A phenylalanine at the end of a helix lies amid leucines and isoleucines on the surface of Altered inheritance of mitochondria protein 41, from Agaricomycetes incertae sedis. This patch and its charged rim are the target of a 76-residue minibinder. No binder described here has been made or assayed; structures and binding effects alike are computed.

Target sequence: MLQNKDSFKSTTLRSVLAEIQAADKAAPQQKASSSSIVSIIRKATQKRNEAAEQFSQSNRPDLAEKEKKEVELLSSFLPALLSESEIDRFLKEVMDTEVDVGENPRKAAGKIYKAFYMKVDKSLVDPDLVKRRAEALLIGHK

Starting binder: GSRKEEEEENEERLERLEEEFLKLVRRSKNSGGQVAFLRLLMAIYRETDDEDEKKIILEFIQIFLDFLAAIEAIRQ

In silico complex, binder last:
Amino acid sequence: MLQNKDSFKSTTLRSVLAEIQAADKAAPQQKASSSSIVSIIRKATQKRNEAAEQFSQSNRPDLAEKEKKEVELLSSFLPALLSESEIDRFLKEVMDTEVDVGENPRKAAGKIYKAFYMKVDKSLVDPDLVKRRAEALLIGHK
Amino acid sequence: GSRKEEEEENEERLERLEEEFLKLVRRSKNSGGQVAFLRLLMAIYRETDDEDEKKIILEFIQIFLDFLAAIEAIRQ
């Protein structure tokens, strides 16, 4: 028996809500945060991208397309993370105020990350991108 | 309170969250996906009989609102 009111979008979102509910029950003393919910959505997106790749390799482009549609939906729920240029802007500001001329690069990096994450919530950025950009900017700062 | 009082409180919270969400996304340049997301969450809220799911939806809207506000504040 088919129900025309159930939609692809609702089914996709309910699966994510179930994951959030399960995480909440597993750690009832922790309040849900933007970083945990964003992480759940990003992981759900990653799993679907991996499934789409597997279906394509198995000559099932019909199933790969369904997974890609779910990826598009889930991605549309999140605003874009801060871009490389936006991260660079904050990193340069922090470097100008926190790093002394000729300072040890490892000590400088620690000051930069501490000050950066005091200004920018971790849920707004890809931490690997922040690391790569900070390292690149420190090399050029000499 | 009673189950009926809790349901009324949840409905009032949903209405307030909807107002705040729409106000925030109207200030944003690229808000179509976020509005569609809110409307999907509200549709699920109204269809479910699971009170725990309703509470999770309300918290999700609140946290997502805070996330959007933080991004907007950084980009000011």
């Amino acid at each position: 028996m088919l129900q025309n009111k159930d939609s692809f979008k609702s089914t996709t979102l309910r699966s994510v809500l179930a994951e959030i509910q399960a995480a909440d029950k597993a750690a009832p003393q922790q309040k849900a945060s933007s970083s945990s919910i964003v992480s759940i959505i990003r992981k759900a997106t990653q799993k679907r991208n991996e499934a789409a790749e597997q279906f394509s390799q198995s000559n099932r482009p019909d199933l790969a397309e369904k997974e890609k549609k779910e990826v598009e939906l889930l991605s549309s729920f999140l605003p874009a993370l801060l871009s490389e240029s936006e991260i660079d802007r904050f990193l340069k500001e922090v470097m100008d105020t926190e790093v002394d001329v000729g300072e040890n690069p490892r000590k400088a990096a620690g000051k930069i990350y501490k000050a950066f994450y005091m200004k920018v919530d971790k849920s707004l950025v890809d931490p690997d991108l922040v690391k790569r950009r900070a390292e690149a900017l420190l090399i050029g700062h000499k | 309170g009673s189950r009926k009082e809790e349901e009324e409180e949840n409905e009032e919270r949903l209405e307030r969250l909807e107002e705040e969400f729409l106000k925030l996304v109207r200030r944003s340049k690229n808000s179509g996906g976020q509005v569609a997301f809110l409307r999907l969450l509200m549709a699920i809220y109204r269809e479910t009989d699971d009170e725990d799911e309703k509470k999770i939806i309300l918290e999700f809207i609140q946290i997502f609102l805070d996330f959007l506000a933080a991004i907007e504040a950084i980009r000011q």

The binder's second helix lays F37, L40, L41 and I44 along a surface formed by the target's L13, L17 and F77. Its third helix runs from the target's L17 past P79 to F90. The starting binder is the first working design, against which each variant is judged until a better one takes over.

Consider T48D with I74K, a pair predicted to hurt binding severely. The binder's T48, in a loop, only grazes the target's R14, whereas I74 rests on the target's L82, F90 and L124. The variant has no reliable modelled pose. A lysine would bring charge into that nonpolar cluster, a plausible cost, though T48D may contribute.

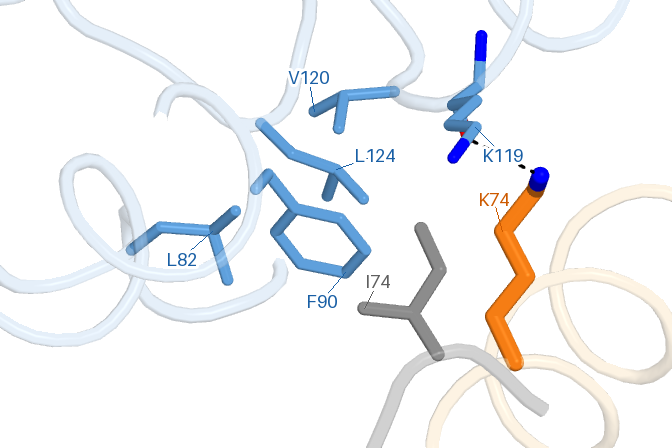
I74K near the target's L82, F90 and L124, with the old side chain gray, the new one orange and target residues blue. Each close-up shows one of several predicted models, with close polar atoms joined by dashes; the text follows the consensus of the predictions, so the two can differ.

What L40F with T48I does to predicted binding is reduce it sharply. The binder's L40 fits against the target's K9, L13 and F77, where a rigid ring may be hard to accommodate. No dependable pose emerges to check this, and the loop replacement could share the blame.

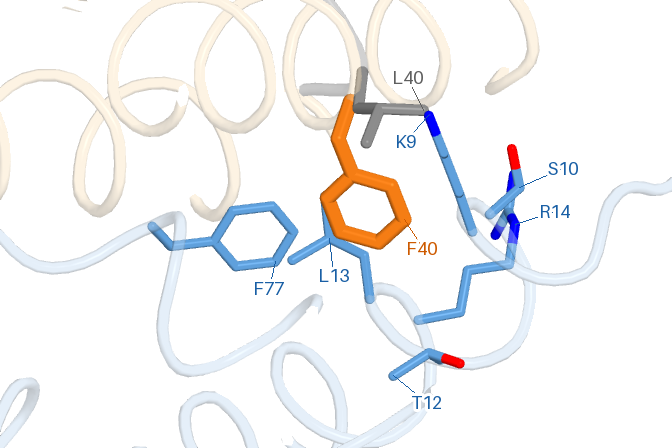
L40F laid onto the earlier pose, with the target's K9, L13 and F77.

If the binder acquires Q34R and D52L, the complex is expected to be less stable. Its Q34 hydrogen-bonds to the backbone of the target's S76, and its D52 lies at the fringe, by the target's Q21. Arginine may be too long for that bond, but the variant's placement is too uncertain to tell.

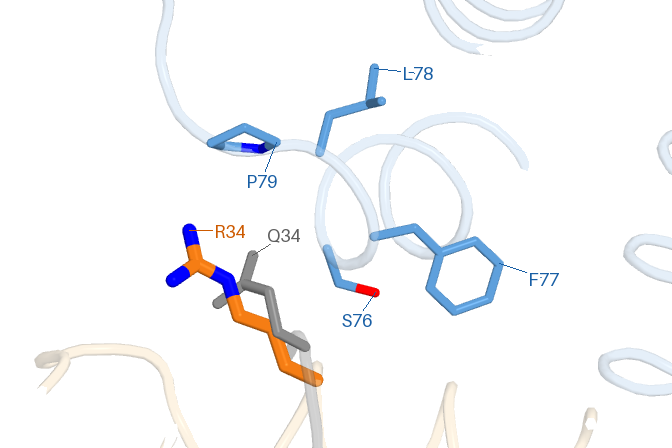
Q34R beside the target's S76, F77, L78 and P79.

The short prediction for F37W with L40Y is worse binding. Both original side chains lean on the target's L13 and F77. Enlarging them together may crowd that shared surface, although there is no trustworthy pose to show it.

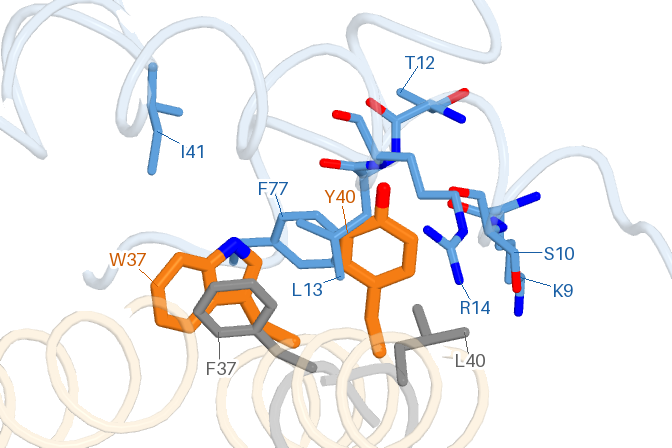
L40Y and F37W laid onto the earlier pose, near the target's K9, L13 and F77.

Take L40N with D52P, which is predicted to harm binding. Asparagine puts a polar amide where leucine covered the target's L13 and F77, and proline may disturb the binder's third helix. Either could be responsible, and the model settles on no clear pose.

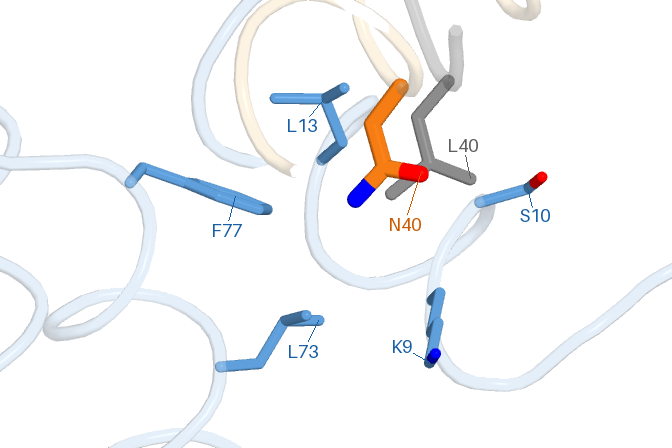
L40N laid onto the earlier pose, with the target's K9, L13 and F77.

The computed effect of F37Y with F60Y is essentially nothing. The binder nevertheless sits differently. Its residue 37 leaves the target's L13 and F77 for L17, I20 and I37. Its residue 60, formerly against the target's L17, I20, I37 and I41, keeps only L17. The added hydroxyls seem to favor another arrangement of similar merit.

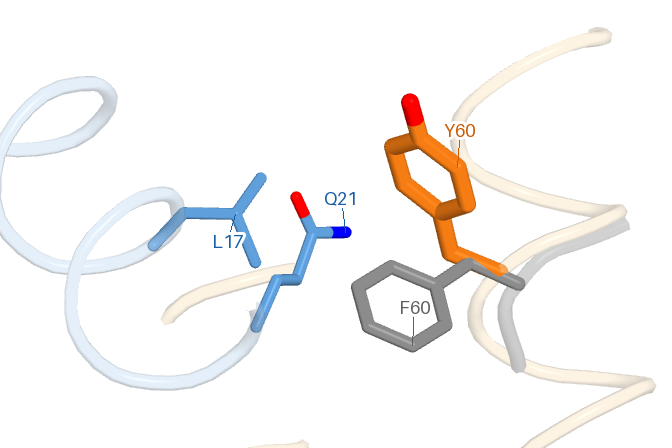
F60Y near the target's L17 and Q21, with the old binder laid onto the new pose.

Given Q34Y and I63T, the modelled complex is about as stable as before. Tyrosine trades the hydrogen bond to the target's S76 for contact with P79. Threonine keeps the target's S34 and I37 but releases A32 and S33, suggesting that isoleucine's full bulk is dispensable.

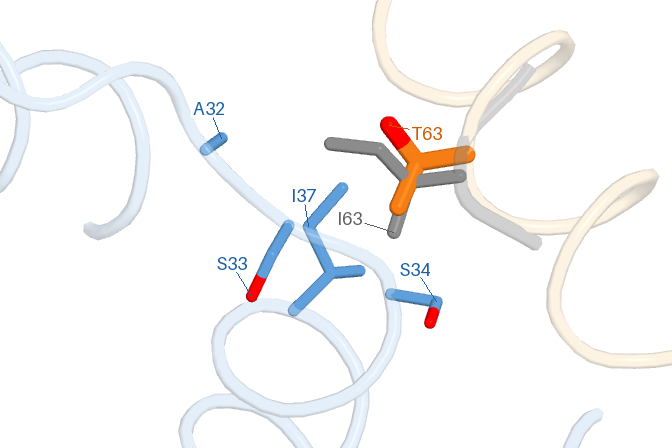
I63T beside the target's A32, S33, S34 and I37.

For F60L with R75L, the forecast is little change. The smaller L60 only brushes the target's L17 and I37. L75 still touches the target's E86 but cannot form arginine's salt bridge, and the binder's L68 leaves the target's P79. The contacts do not explain why these losses cost so little.

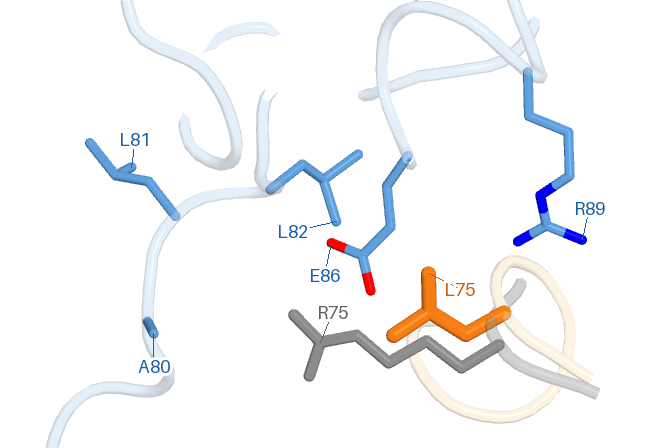
R75L near the target's L82, E86 and R89.

Now consider G33F with F60L, which is predicted to weaken binding. No reliable pose is found. Since F60L was tolerated in the previous variant, suspicion falls on the ring replacing the binder's G33, which lay just beside the target's S76, though the combination may matter.

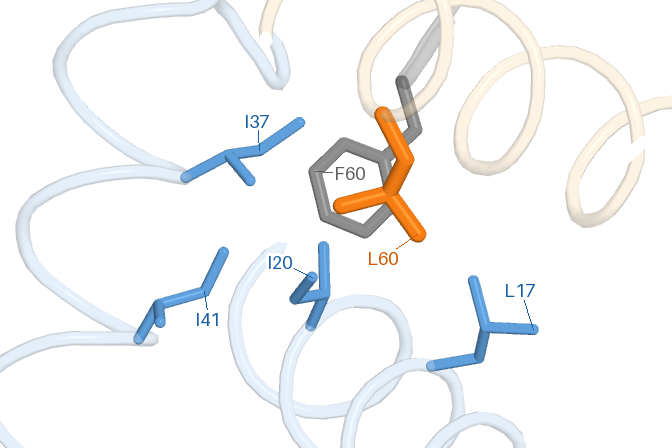
F60L among the target's L17, I20, I37 and I41.

What L41K with E53M does to computed binding is lower it. The binder's L41 covers the target's L13 and L17, and its E53 pairs with the target's R14. The variant puts a charge by those leucines and removes the arginine's partner. Both are plausible costs, but its pose is unresolved.

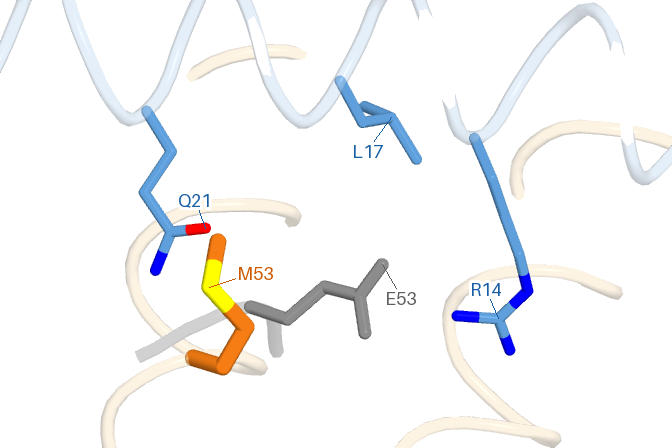
E53M laid onto the earlier pose, with the target's R14, L17 and Q21.

Assuming I44V and I63V, predicted stability stays about the same. V44 keeps the target's L13 and R14 while exchanging L17 for S10. V63 loses the target's A32, and the binder's L68 slips off the target's P79. Both positions apparently tolerate a shorter branched side chain.

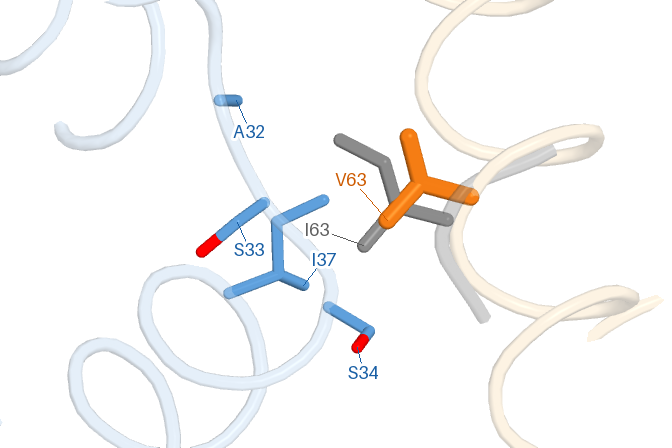
I63V beside the target's A32, S33, S34 and I37.

In brief, F37S with I44G likely leaves binding unchanged. Glycine gives up the target's L13, R14 and L17 and merely skims F8. Serine loses the target's L13 but stays against F77 and hydrogen-bonds to S76, including its backbone. These bonds, with the binder's L41 shifting from the target's L13 to F77, may offset the lost packing.

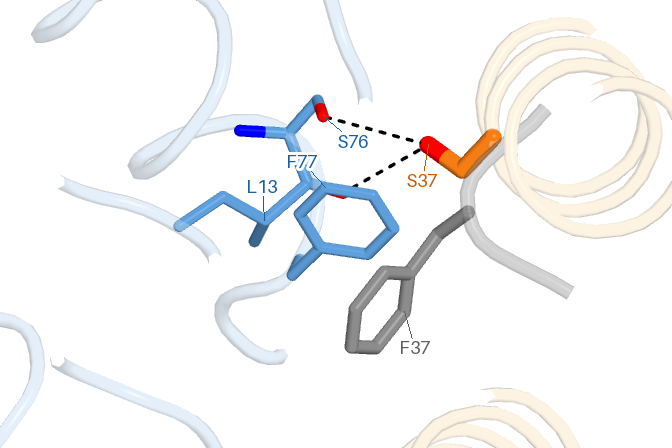
F37S with the target's L13, S76 and F77.

Take E59R, I63A and A73K together: they are predicted to help binding. The binder's E59 had no steady partner, whereas R59 forms a salt bridge with the target's D24. A63 retains the target's S34 and I37, and binder position 73 makes no lasting contact before or after. The new charge pair is the likeliest explanation, though it is not tested alone. This variant becomes the working design.

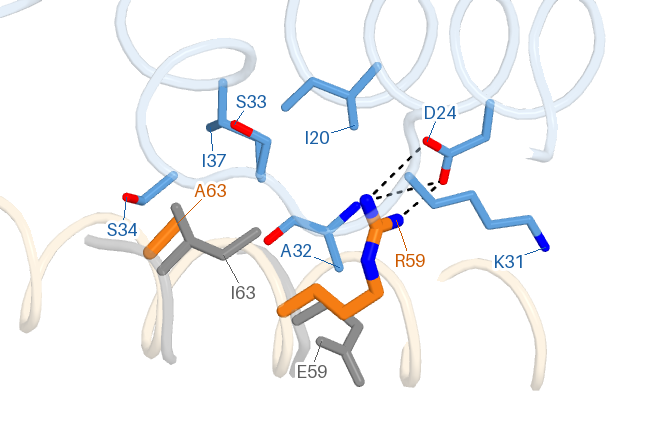
I63A and E59R near the target's D24, S34 and I37.

The predicted effect of D66Q with R75K is negligible. Binder residue 66 stays at the edge of the target's S34. K75 lies against the target's L82, giving up arginine's salt bridge to E86 and hydrogen bond to the A80 backbone. As with R75L, that bridge appears expendable.

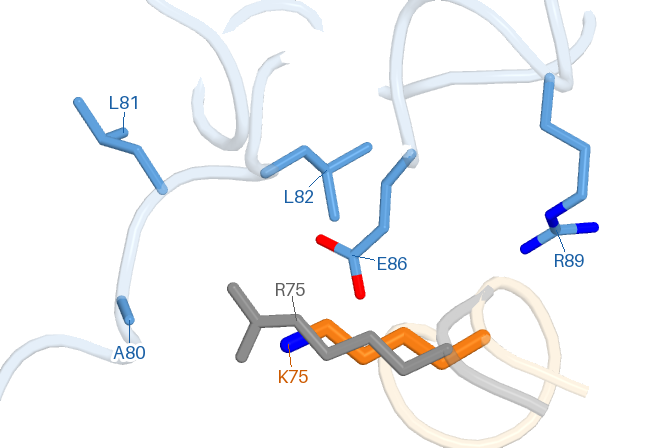
R75K near the target's A80, L82 and E86.

With F37M and I44E, the complex is expected to be more stable. Methionine keeps the target's F77 and releases L13. E44 still lies along the target's R14 and now forms a salt bridge with it, taking over from the binder's E53, which moves against the target's L17. Glutamate may suit this spot by offering both packing and opposite charge, though M37 could also contribute. Both replacements join the working design.

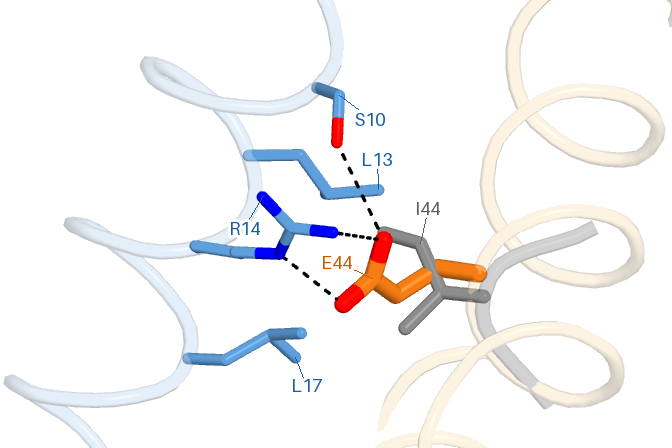
I44E with the target's S10, L13, R14 and L17.

The outlook for L41W with F67T is weaker predicted binding. Tryptophan extends from the target's L13 to L17 and F77, while the binder's L40 loses hold of F77. Threonine keeps the target's P79 but loses phenylalanine's contacts with V38, S123 and L124. The larger ring may intrude on its neighbor, or threonine may suit this largely nonpolar spot poorly.

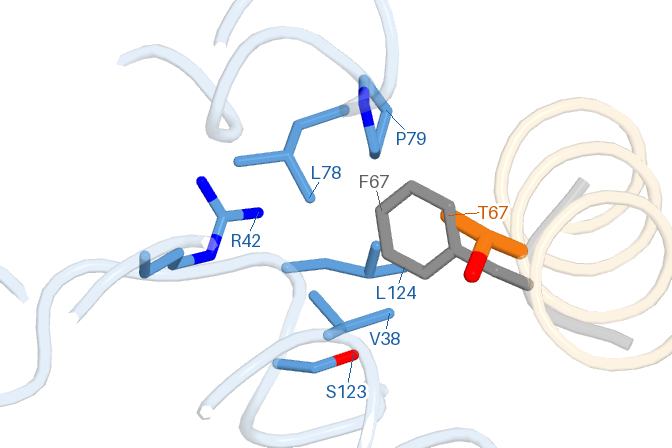
F67T near the target's V38, P79, S123 and L124.

Consider L41G with A63G, a pair predicted to strengthen binding. The glycines scarcely reach the target, G41 near L13 and G63 near S34, I37 and V38. However, the binder's L40 and E44 now settle on the target's L13, and its I71 moves from the target's P79 to L82. Removing bulk may let the helices seat better, despite glycine's usual cost to helix stability. Both replacements are carried forward.

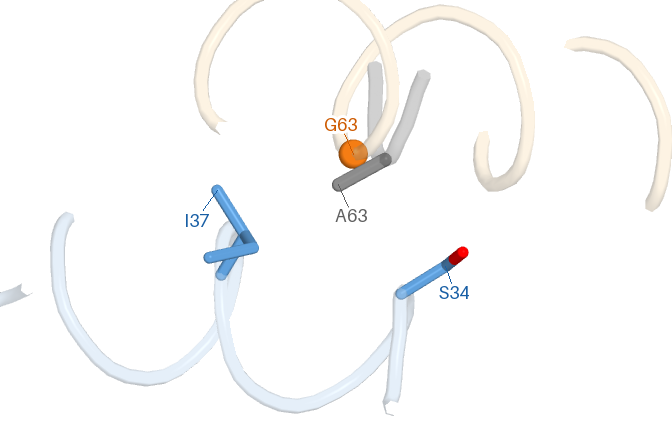
A63G beside the target's S34 and I37.

What A36E with F67A does to modelled binding is improve it. The binder's A36 hardly met the target's F77, whereas E36 forms a salt bridge with the target's K9. The binder's R39 now pairs with the target's D6, though it also nears the like-charged K9, and its F60 gains the target's F77. A67 only skims the target's V38, P79 and L124, so the lost ring alone is unlikely to explain the earlier L41W and F67T result. The new charge pairs may outweigh the reduced packing, and both replacements are kept.

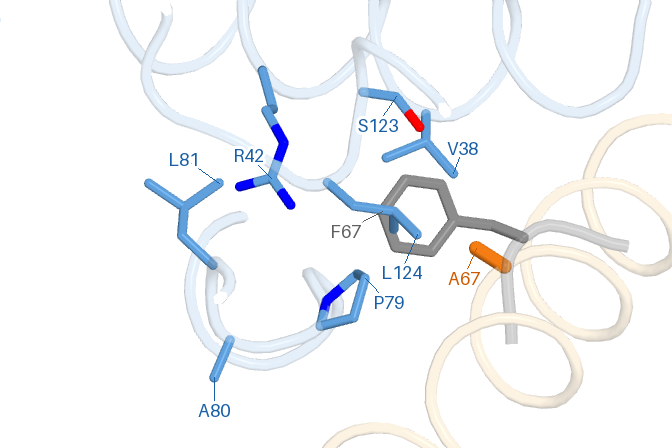
F67A near the target's V38, P79 and L124.

This variant is the best overall, with a confidently modelled interface and far better predicted binding than the start. It carries A36E, F37M, L41G, I44E, E59R, I63G, F67A and A73K.

Final binder: GSRKEEEEENEERLERLEEEFLKLVRRSKNSGGQVEMLRLGMAEYRETDDEDEKKIILRFIQGFLDALAAIEKIRQ

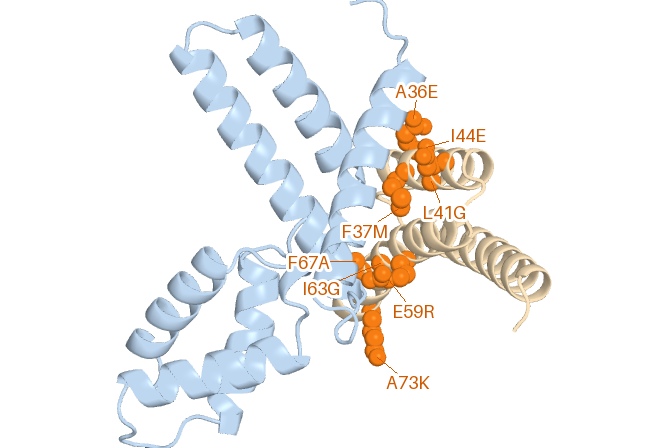
The whole final complex, target pale blue and binder pale orange, with side chains that differ from the start as orange spheres.

The predictions favor a nonpolar center bordered by complementary charges. The binder's F60 and F64 cover the patch around the target's I41 and F77, although leucine can be tolerated at 60. Its M37 and L40 also meet the target's F77, I56 and I57 rest on the target's L17, and I71 and I74 reach the target's L82, F90 and L124. At the rim, the models favor glutamates at binder positions 36 and 44 for the target's K9 and R14, and arginine at 59 for the target's D24. Binder positions 41, 63 and 67 can be very small.

The replacements to avoid are those found in variants with poorer predicted binding: lysine at binder position 74, a ring or asparagine in place of L40, lysine or tryptophan at 41, and a bulky residue at 33. Each was tried alongside another change, so these cautions remain inferences.